Mutating a minibinder against a Saprolegniaceae protein-tyrosine-phosphatase

Target sequence: MLAELEQRAQTWKVQWASEILPGLWLGSGNAASKLETLQRHRITHILNVADDVPNFHPSAFTYGNLGVTDFGQDVGIRRVFPTAFAFLDDALARDDGRVLVHCAAGANRSATVVLAYLMHAKKMALADAWAHVRSRRRGICPLRDNRKELMAFELELFGCYSFQSLDAFLELR

Starting binder: MLSEEEYDDLFTFFILKHLGEEPGKSEKFADQLDYLAFLFDMFAEKYGKDSGLTMEELVKEFIKVMKENNKLKNILDMAE

Computed backbone of the complex, before any changes:
Amino acid sequence: MLAELEQRAQTWKVQWASEILPGLWLGSGNAASKLETLQRHRITHILNVADDVPNFHPSAFTYGNLGVTDFGQDVGIRRVFPTAFAFLDDALARDDGRVLVHCAAGANRSATVVLAYLMHAKKMALADAWAHVRSRRRGICPLRDNRKELMAFELELFGCYSFQSLDAFLELR
Amino acid sequence: MLSEEEYDDLFTFFILKHLGEEPGKSEKFADQLDYLAFLFDMFAEKYGKDSGLTMEELVKEFIKVMKENNKLKNILDMAE
């Protein structure tokens, strides 16, 4: 019983964050709170997407704050994309720039911003950005309103959709 | 003087011990565990600081509160 529980605990580990592009990390509030781990990964910039997570280390990193409300209560996450992209573009243009993008869970708000950034910066169709981010962070699950915002952004950028419908996109978990 | 990793390992041990549900049903559990660890840190800072409770006792209270508010099930399922 105890030995079996200990073996299961060795199988399941808290993950710090997920590297999506060289120098671009996606994570939770837990990832953002861990000063020593942030420093070991040479993080220089933190983009806090959430309105409900504090900046844990304001004197140690360059912070951006987007103030997005979770669970579809925000007026629309697309509103923050220009600010997010400017922050990320500036941070990643630096030779030593390494960025953590986070919210509370690292699954909805911050994942949405990262997906949008891949479409913006790498010219990826939404379906390709989804597959890429999922391959690195299995737990991402933007909620309905954020998926709707991502599809609208894709149409704005490319004039077409890579998913047949919002419902088709929602089938992906 | 626990390291960040040692603290998370203890949290993992206690949450699995007292969770009551099998986490092996979801390949997403590692990321969900990360979020649970974050929520636990905030819970422990707010309610555990002067409580006299051990970390294990705090984890048990955390699970109780999360279940009473349906947050634990929602986090473990997240895609629903």
């Amino acid at each position: 019983m105890l030995a079996e529980l200990e073996q299961r605990a060795q199988t399941w580990k808290v993950q710090w964050a997920s590297e999506i592009l060289p120098g671009l990390w996606l994570g939770s509030g837990n990832a953002a709170s861990k000063l020593e781990t942030l420093q070991r990964h040479r993080i220089t910039h933190i983009l806090n997407v959430a309105d409900d997570v504090p900046n844990f280390h304001p004197s140690a990193f360059t912070y951006g704050n987007l103030g997005v409300t979770d669970f579809g209560q925000d007026v629309g996450i697309r509103r923050v994309f220009p600010t997010a992209f400017a922050f990320l573009d500036d941070a990643l243009a630096r030779d030593d720039g390494r960025v953590l993008v986070h919210c509370a869970a690292g699954a909805n708000r911050s994942a949405t911003v990262v997906l949008a950034y891949l479409m913006h910066a790498k010219k990826m169709a939404l379906a390709d950005a989804w597959a890429h981010v999922r391959s690195r962070r299995r737990g991402i699950c933007p909620l309905r309103d954020n998926r709707k915002e991502l599809m609208a952004f894709e149409l704005e950028l490319f004039g077409c959709y890579s998913f047949q419908s919002l419902d088709a996109f929602l089938e992906l978990r | 003087m626990l390291s960040e990793e040692e603290y998370d390992d203890l949290f993992t041990f206690f949450i699995l011990k007292h969770l009551g549900e099998e986490p092996g049903k979801s390949e997403k559990f590692a990321d969900q565990l990360d979020y649970l660890a974050f929520l636990f840190d905030m819970f422990a800072e707010k309610y555990g600081k002067d409580s006299g409770l051990t970390m294990e006792e705090l984890v048990k209270e955390f699970i109780k509160v999360m279940k009473e508010n349906n947050k634990l099930k929602n986090i473990l399922d997240m895609a629903e």

All the structures and outcomes below come from a structural model, so they are predictions that no experiment has checked.

The first mutant, F13L+K28R+N74K, ranks worse than the starting design. The model cannot place it reliably, so there are only the old contacts to go on. Binder F13, in helix 1, rests against L2, L5, E6 and A9 near the target's N-terminus, and a smaller leucine may cover that patch less well. But K28 in binder helix 2 also touches the target, at G139, and N74 in helix 4, which has no consistent contact, changes too, so no single mutation can be blamed.

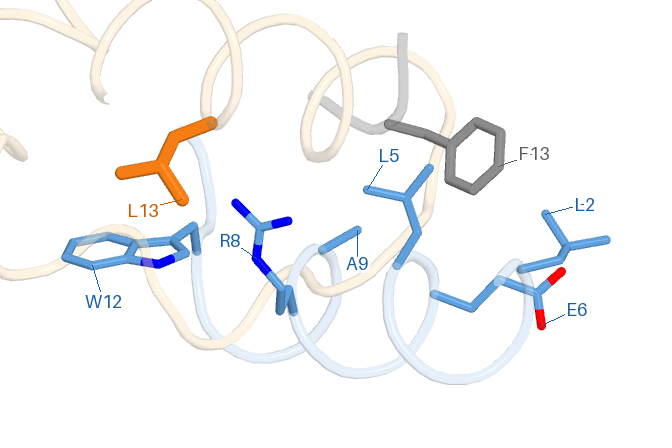
F13L overlaid on the starting pose near target L2, L5, E6 and A9, with the old side chain gray, the new one orange and target residues blue. Only one of the repeated predictions is pictured each time, with dashes for its possible hydrogen bonds; only those that persist from model to model count as bonds in the text.

F13H alone is predicted to be deleterious. Again no dependable pose emerges, but this time the cause is isolated. Histidine keeps a flat ring while being smaller and more polar, which suggests that the target's leucines and alanine here prefer the broad hydrophobic face of phenylalanine.

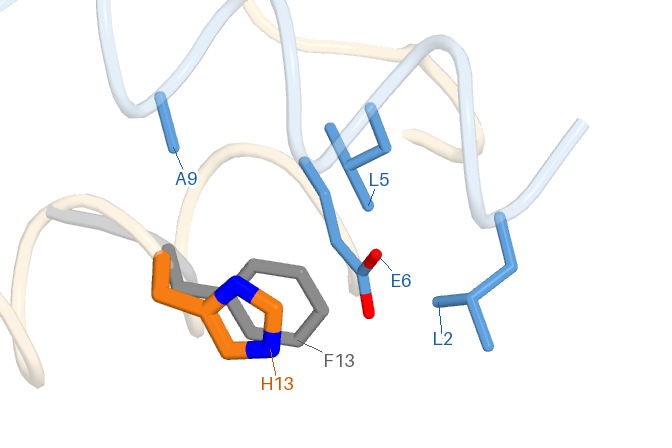
F13H overlaid on the starting pose, beside target L2, L5, E6 and A9.

E27Q+K28H+Y35W, all in binder helix 2, ranks worse. Its binding mode is uncertain. E27Q removes the charge that forms a salt bridge with target R138, K28H alters the side chain lying on target G139, and Y35W puts a larger ring against the target's A104 and A105 loop. Either lost charge pairing or crowding is plausible, and this mutant cannot separate them.

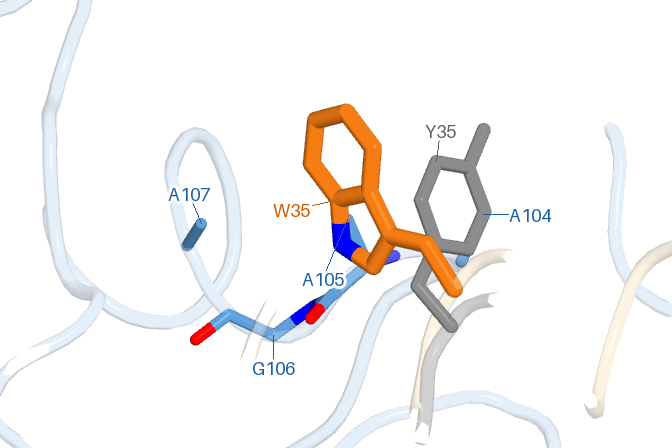
Y35W overlaid on the starting pose, next to target A104, A105, G106 and A107.

The prediction for A37D is deleterious. Binder A37, further along helix 2, packs against target V14, and with aspartate there the model finds no convincing complex. A short, charged side chain probably pays for shedding water next to a valine, and aspartate is also a poorer helix former than alanine.

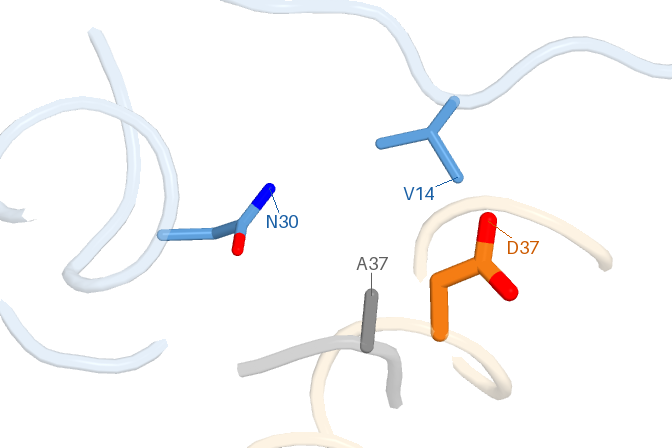
A37D overlaid on the starting pose, near target V14 and N30.

K28R+E80N ranks better and becomes the current lead. Where the lysine only packed against target G139, binder R28 hydrogen-bonds to that residue's backbone, although it still sits near the like-charged target R134. At the binder's C-terminus, E80 just grazed target R173, whereas N80 makes a backbone hydrogen bond to it. Elsewhere, binder A30 picks up target W12, while binder D34 loses its packing on V14 and its hydrogen bond to N30. The new hydrogen bonds may explain the gain, but neither mutation is tested alone.

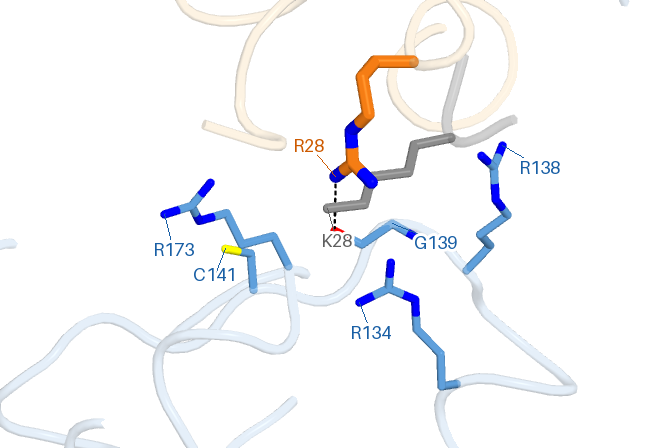
K28R among target R134, R138, G139, C141 and R173.

Adding A37Q to the current lead makes it rank far worse. A longer, polar side chain replaces the small alanine on target V14, and the pose becomes unreliable. Glutamine seems hard to accommodate in this particular background, though the contacts do not show why.

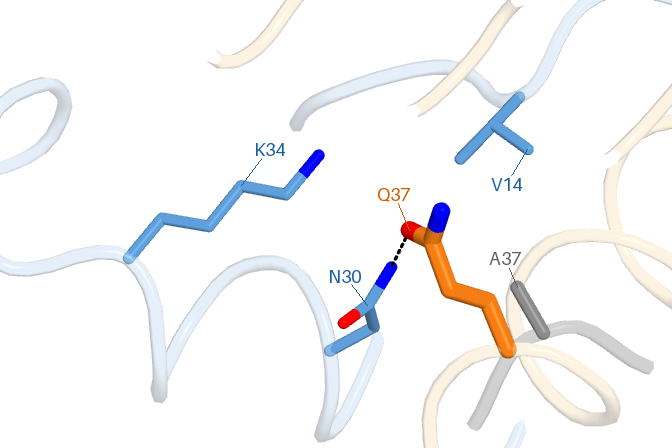
A37Q with target V14, N30 and K34.

N80Q is predicted to be deleterious. The binder's last residue loses its backbone hydrogen bond to target R173 and no longer holds on to the target. The amide group is the same and only a methylene is added, so the effect may be indirect, through how the flexible tail settles.

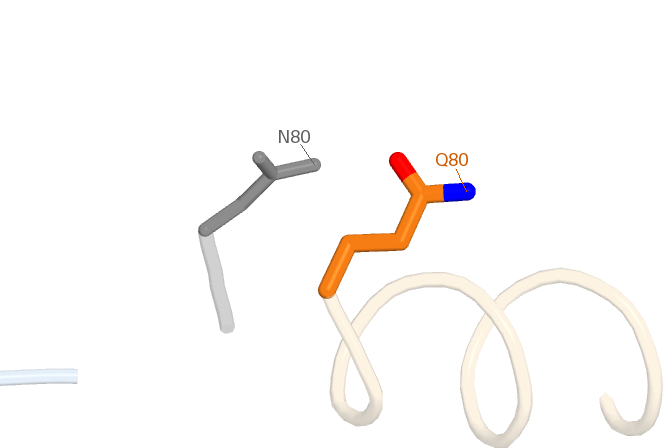
N80Q, with the previous binder overlaid on the new pose and no target residue near enough to draw.

D41N comes out neutral. Binder D41, in helix 2, has no regular partner on the target, and the asparagine gains a hydrogen bond to target N30. An exposed hydrogen bond often just replaces one to water, which could be why it buys nothing. The mutation is not kept.

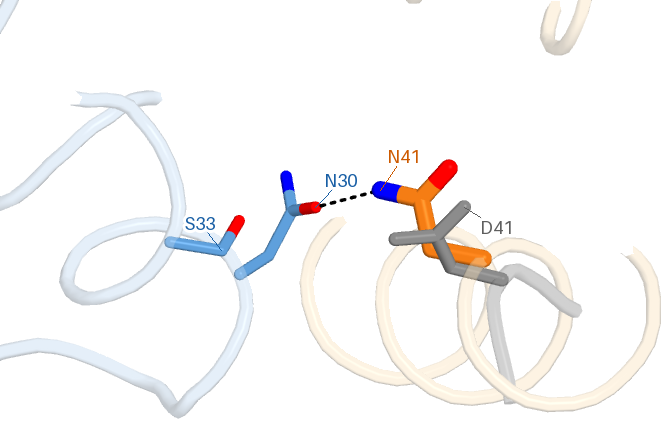
D41N beside target N30 and S33.

F29H+A37V+N80A ranks worse than the current lead. Binder F29, in helix 2, packs against target W12, and histidine gives up that aromatic contact. A80 only brushes target R173, while V37 keeps target V14 and adds N30. The binder also loses salt bridges from its E5 to target K13 and its E27 to target R138, along with A30's contact with W12. Weaker coverage of the tryptophan is a reasonable suspect, but it is one of several losses.

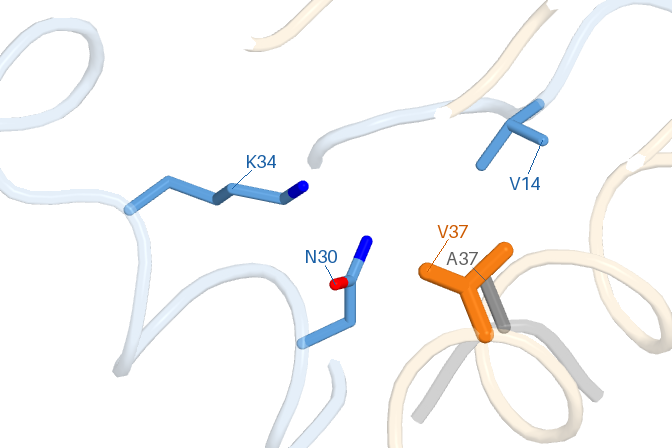
A37V with target V14, N30 and K34.

T12V+P23V+A37Q is predicted to be beneficial, and it takes over as the current lead. In binder helix 1, T12 had only glancing contact with target W12 and V14, whereas V12, similar in shape but without the hydroxyl, packs on target A9. V23 lightly touches target W12, which the proline did not steadily reach. Binder Q37 now packs on target V14 and N30 and hydrogen-bonds to N30 and K34. Contacts from binder E5 and L33 to target K13 disappear.

The same A37Q ranked far worse alone, so its effect depends on its company. Perhaps one or both valines adjust how the helices sit, letting the glutamine reach polar partners. That does not show that Q37 itself supplies the gain.

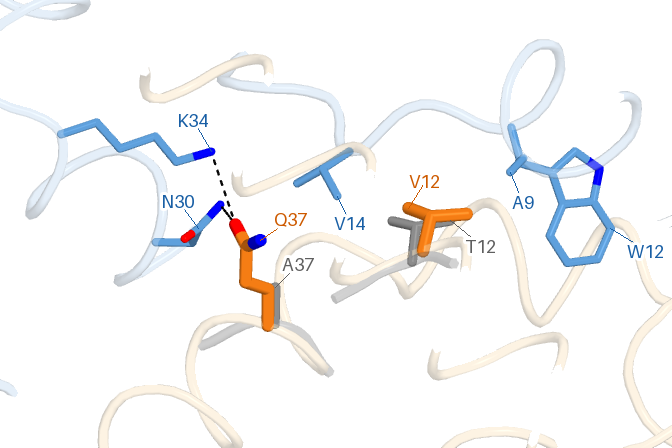
A37Q and T12V with target A9, W12, V14, N30 and K34.

With F11V+R28K+Q37S, the design ranks far worse. No trustworthy pose remains. Serine is probably too short to reproduce binder Q37's hydrogen bonds to target N30 and K34, and R28K restores the original lysine near target R134. Binder F11 hardly contacts target V14, but shrinking it could disturb the binder's own packing. Any of these could contribute.

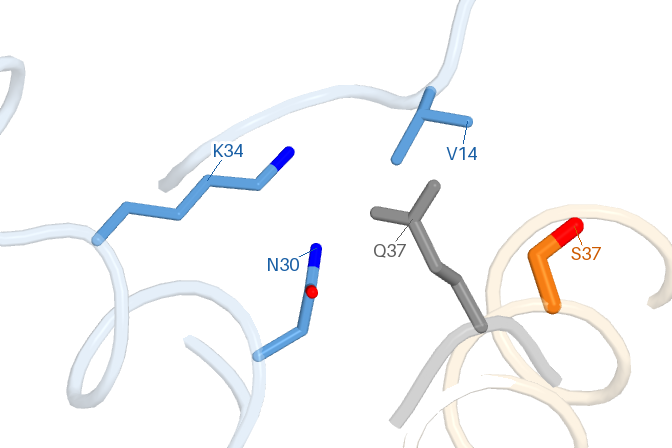
Q37S overlaid on the previous pose, near target V14, N30 and K34.

D34S ranks worse. Binder D34, in the middle of helix 2, hydrogen-bonds to target S28, packs on N30 and forms a salt bridge with R137. Serine keeps only the bond to S28, and the nearby binder Q37 also loses its bond to target K34. Since this is a single mutation, it suggests that a hydroxyl is not enough and the site benefits from a carboxylate facing R137.

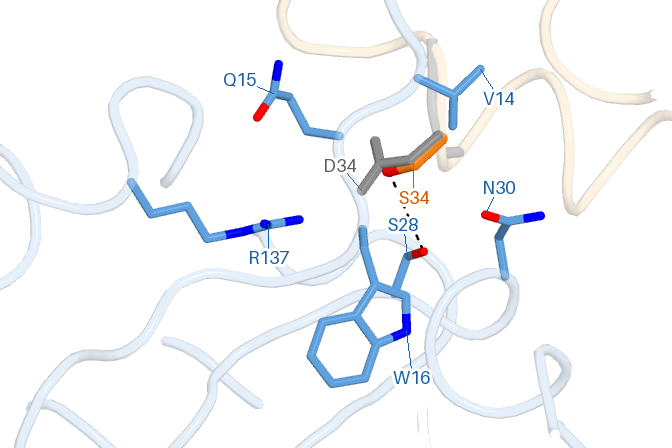
D34S with target V14, S28, N30 and R137.

E27A+D31W is predicted to be strongly deleterious. The model can no longer settle on a complex. By this stage binder E27 makes only marginal contact with target R138, and it is binder D31, a turn along helix 2, that packs on that arginine and forms the salt bridge. Swapping it for a bulky, neutral tryptophan looks the likelier problem, although both acids near R138 go at once.

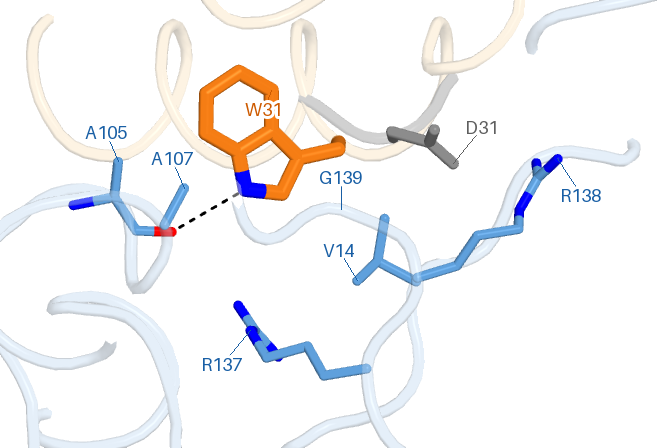
D31W near target A105, A107, R137, R138 and G139.

On its own, L33N ranks far worse. Binder L33, in helix 2, lies against target W12 and V14, and without it the placement becomes uncertain. Asparagine is close to leucine in size but polar, and those hydrophobic side chains offer its amide little. This points to L33 as a central hydrophobic anchor.

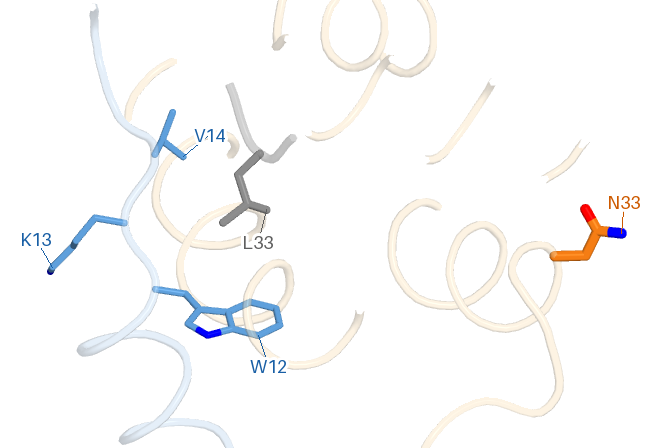
L33N overlaid on the previous pose, beside target W12, K13 and V14.

Q32Y ranks better and is carried forward as the current lead. Binder Q32, in helix 2, scarcely reached target G139, while the tyrosine packs against it and hydrogen-bonds to its backbone. Glycine leaves its backbone accessible, which likely suits a flat ring tipped with a hydroxyl. Binder helix 4 also engages, with D77 making a backbone hydrogen bond to target R173 and M78 packing on target C141. Here the gain can be credited to a single mutation.

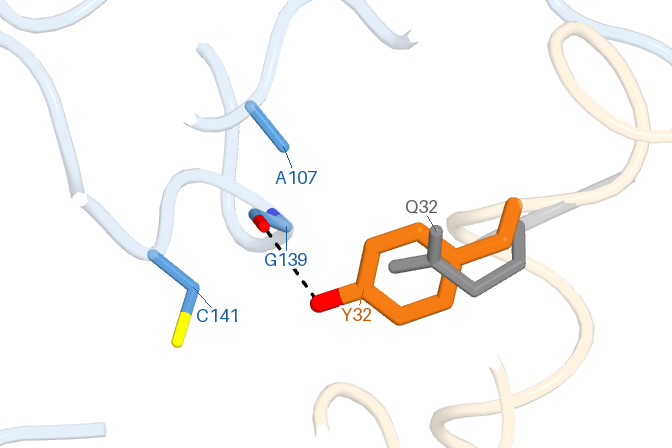
Q32Y with target A107, G139 and C141.

E4D+D34E+N74S is predicted to be deleterious, and is dropped. Binder E4, early in helix 1, packs on target K34 and hydrogen-bonds to T37. The shorter D4 does neither and sits close to the target's negatively charged E36. Binder E34 keeps the salt bridge to target R137 and engages S28 more extensively, but no longer packs on N30, and S74 is as uninvolved as N74 was. Binder E27 gains a backbone hydrogen bond to target R138, while D77 loses its own to R173. The shortening at position 4 may be the main cost, but it is not isolated.

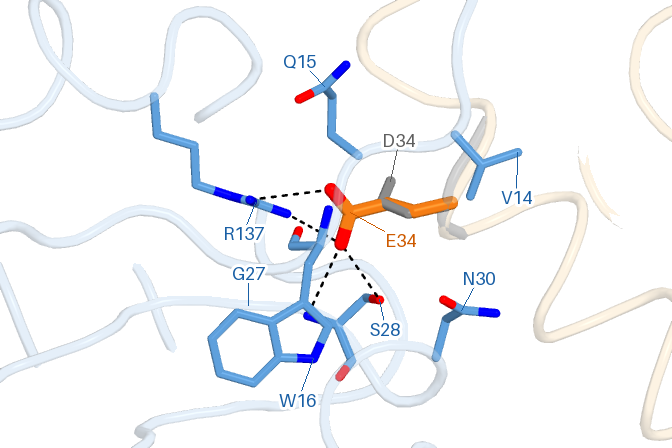
D34E with target W16, G27, S28, N30 and R137.

The best design overall is the Q32Y mutant, which carries T12V+P23V+K28R+Q32Y+A37Q+E80N. It ranks far better than the start and has a confidently predicted interface.

Final binder: MLSEEEYDDLFVFFILKHLGEEVGKSERFADYLDYLQFLFDMFAEKYGKDSGLTMEELVKEFIKVMKENNKLKNILDMAN

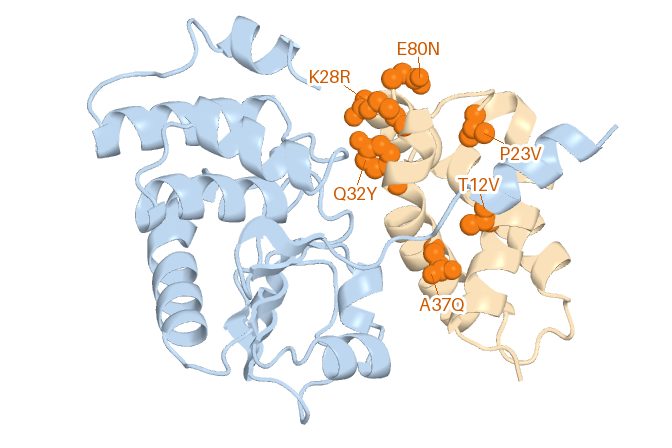
The whole final complex, with the target pale blue, the binder pale orange and the side chains that differ from the start as orange spheres.

For this target, the predictions favor hydrophobic coverage of the stretch from E6 to V14. The clearest cases are phenylalanine at binder position 13, against target E6 and A9, and leucine at 33, against W12 and V14. Binder V12, L16, V23, F29 and A30 fill out that surface. Binder Y35 sits on target A104 and A105, and F38 on G29, N30, V53, F56 and A104, though neither position is probed alone.

Around the target's arginines, the predictions favor acids, with binder D34 facing R137 and D31 facing R138, plus a tyrosine at 32 to meet the backbone of G139. At the edge, binder E4 reaches target T37 and K34, and D8 pairs with K34. Binder R28 and N80 arrive as a favorable pair, but R28 stays near positive charges and N80's contact does not persist in the final model, so their roles are less certain. Position 37 depends on context, with glutamine reaching target N30 in the designs that also carry V12 and V23.

What to avoid, according to the predictions, is polar replacements at binder 13 and 33, aspartate at 37, and losing the acid at 34 or, probably, 31. An extra surface hydrogen bond, like the one from binder N41, is not enough by itself to make a design rank better.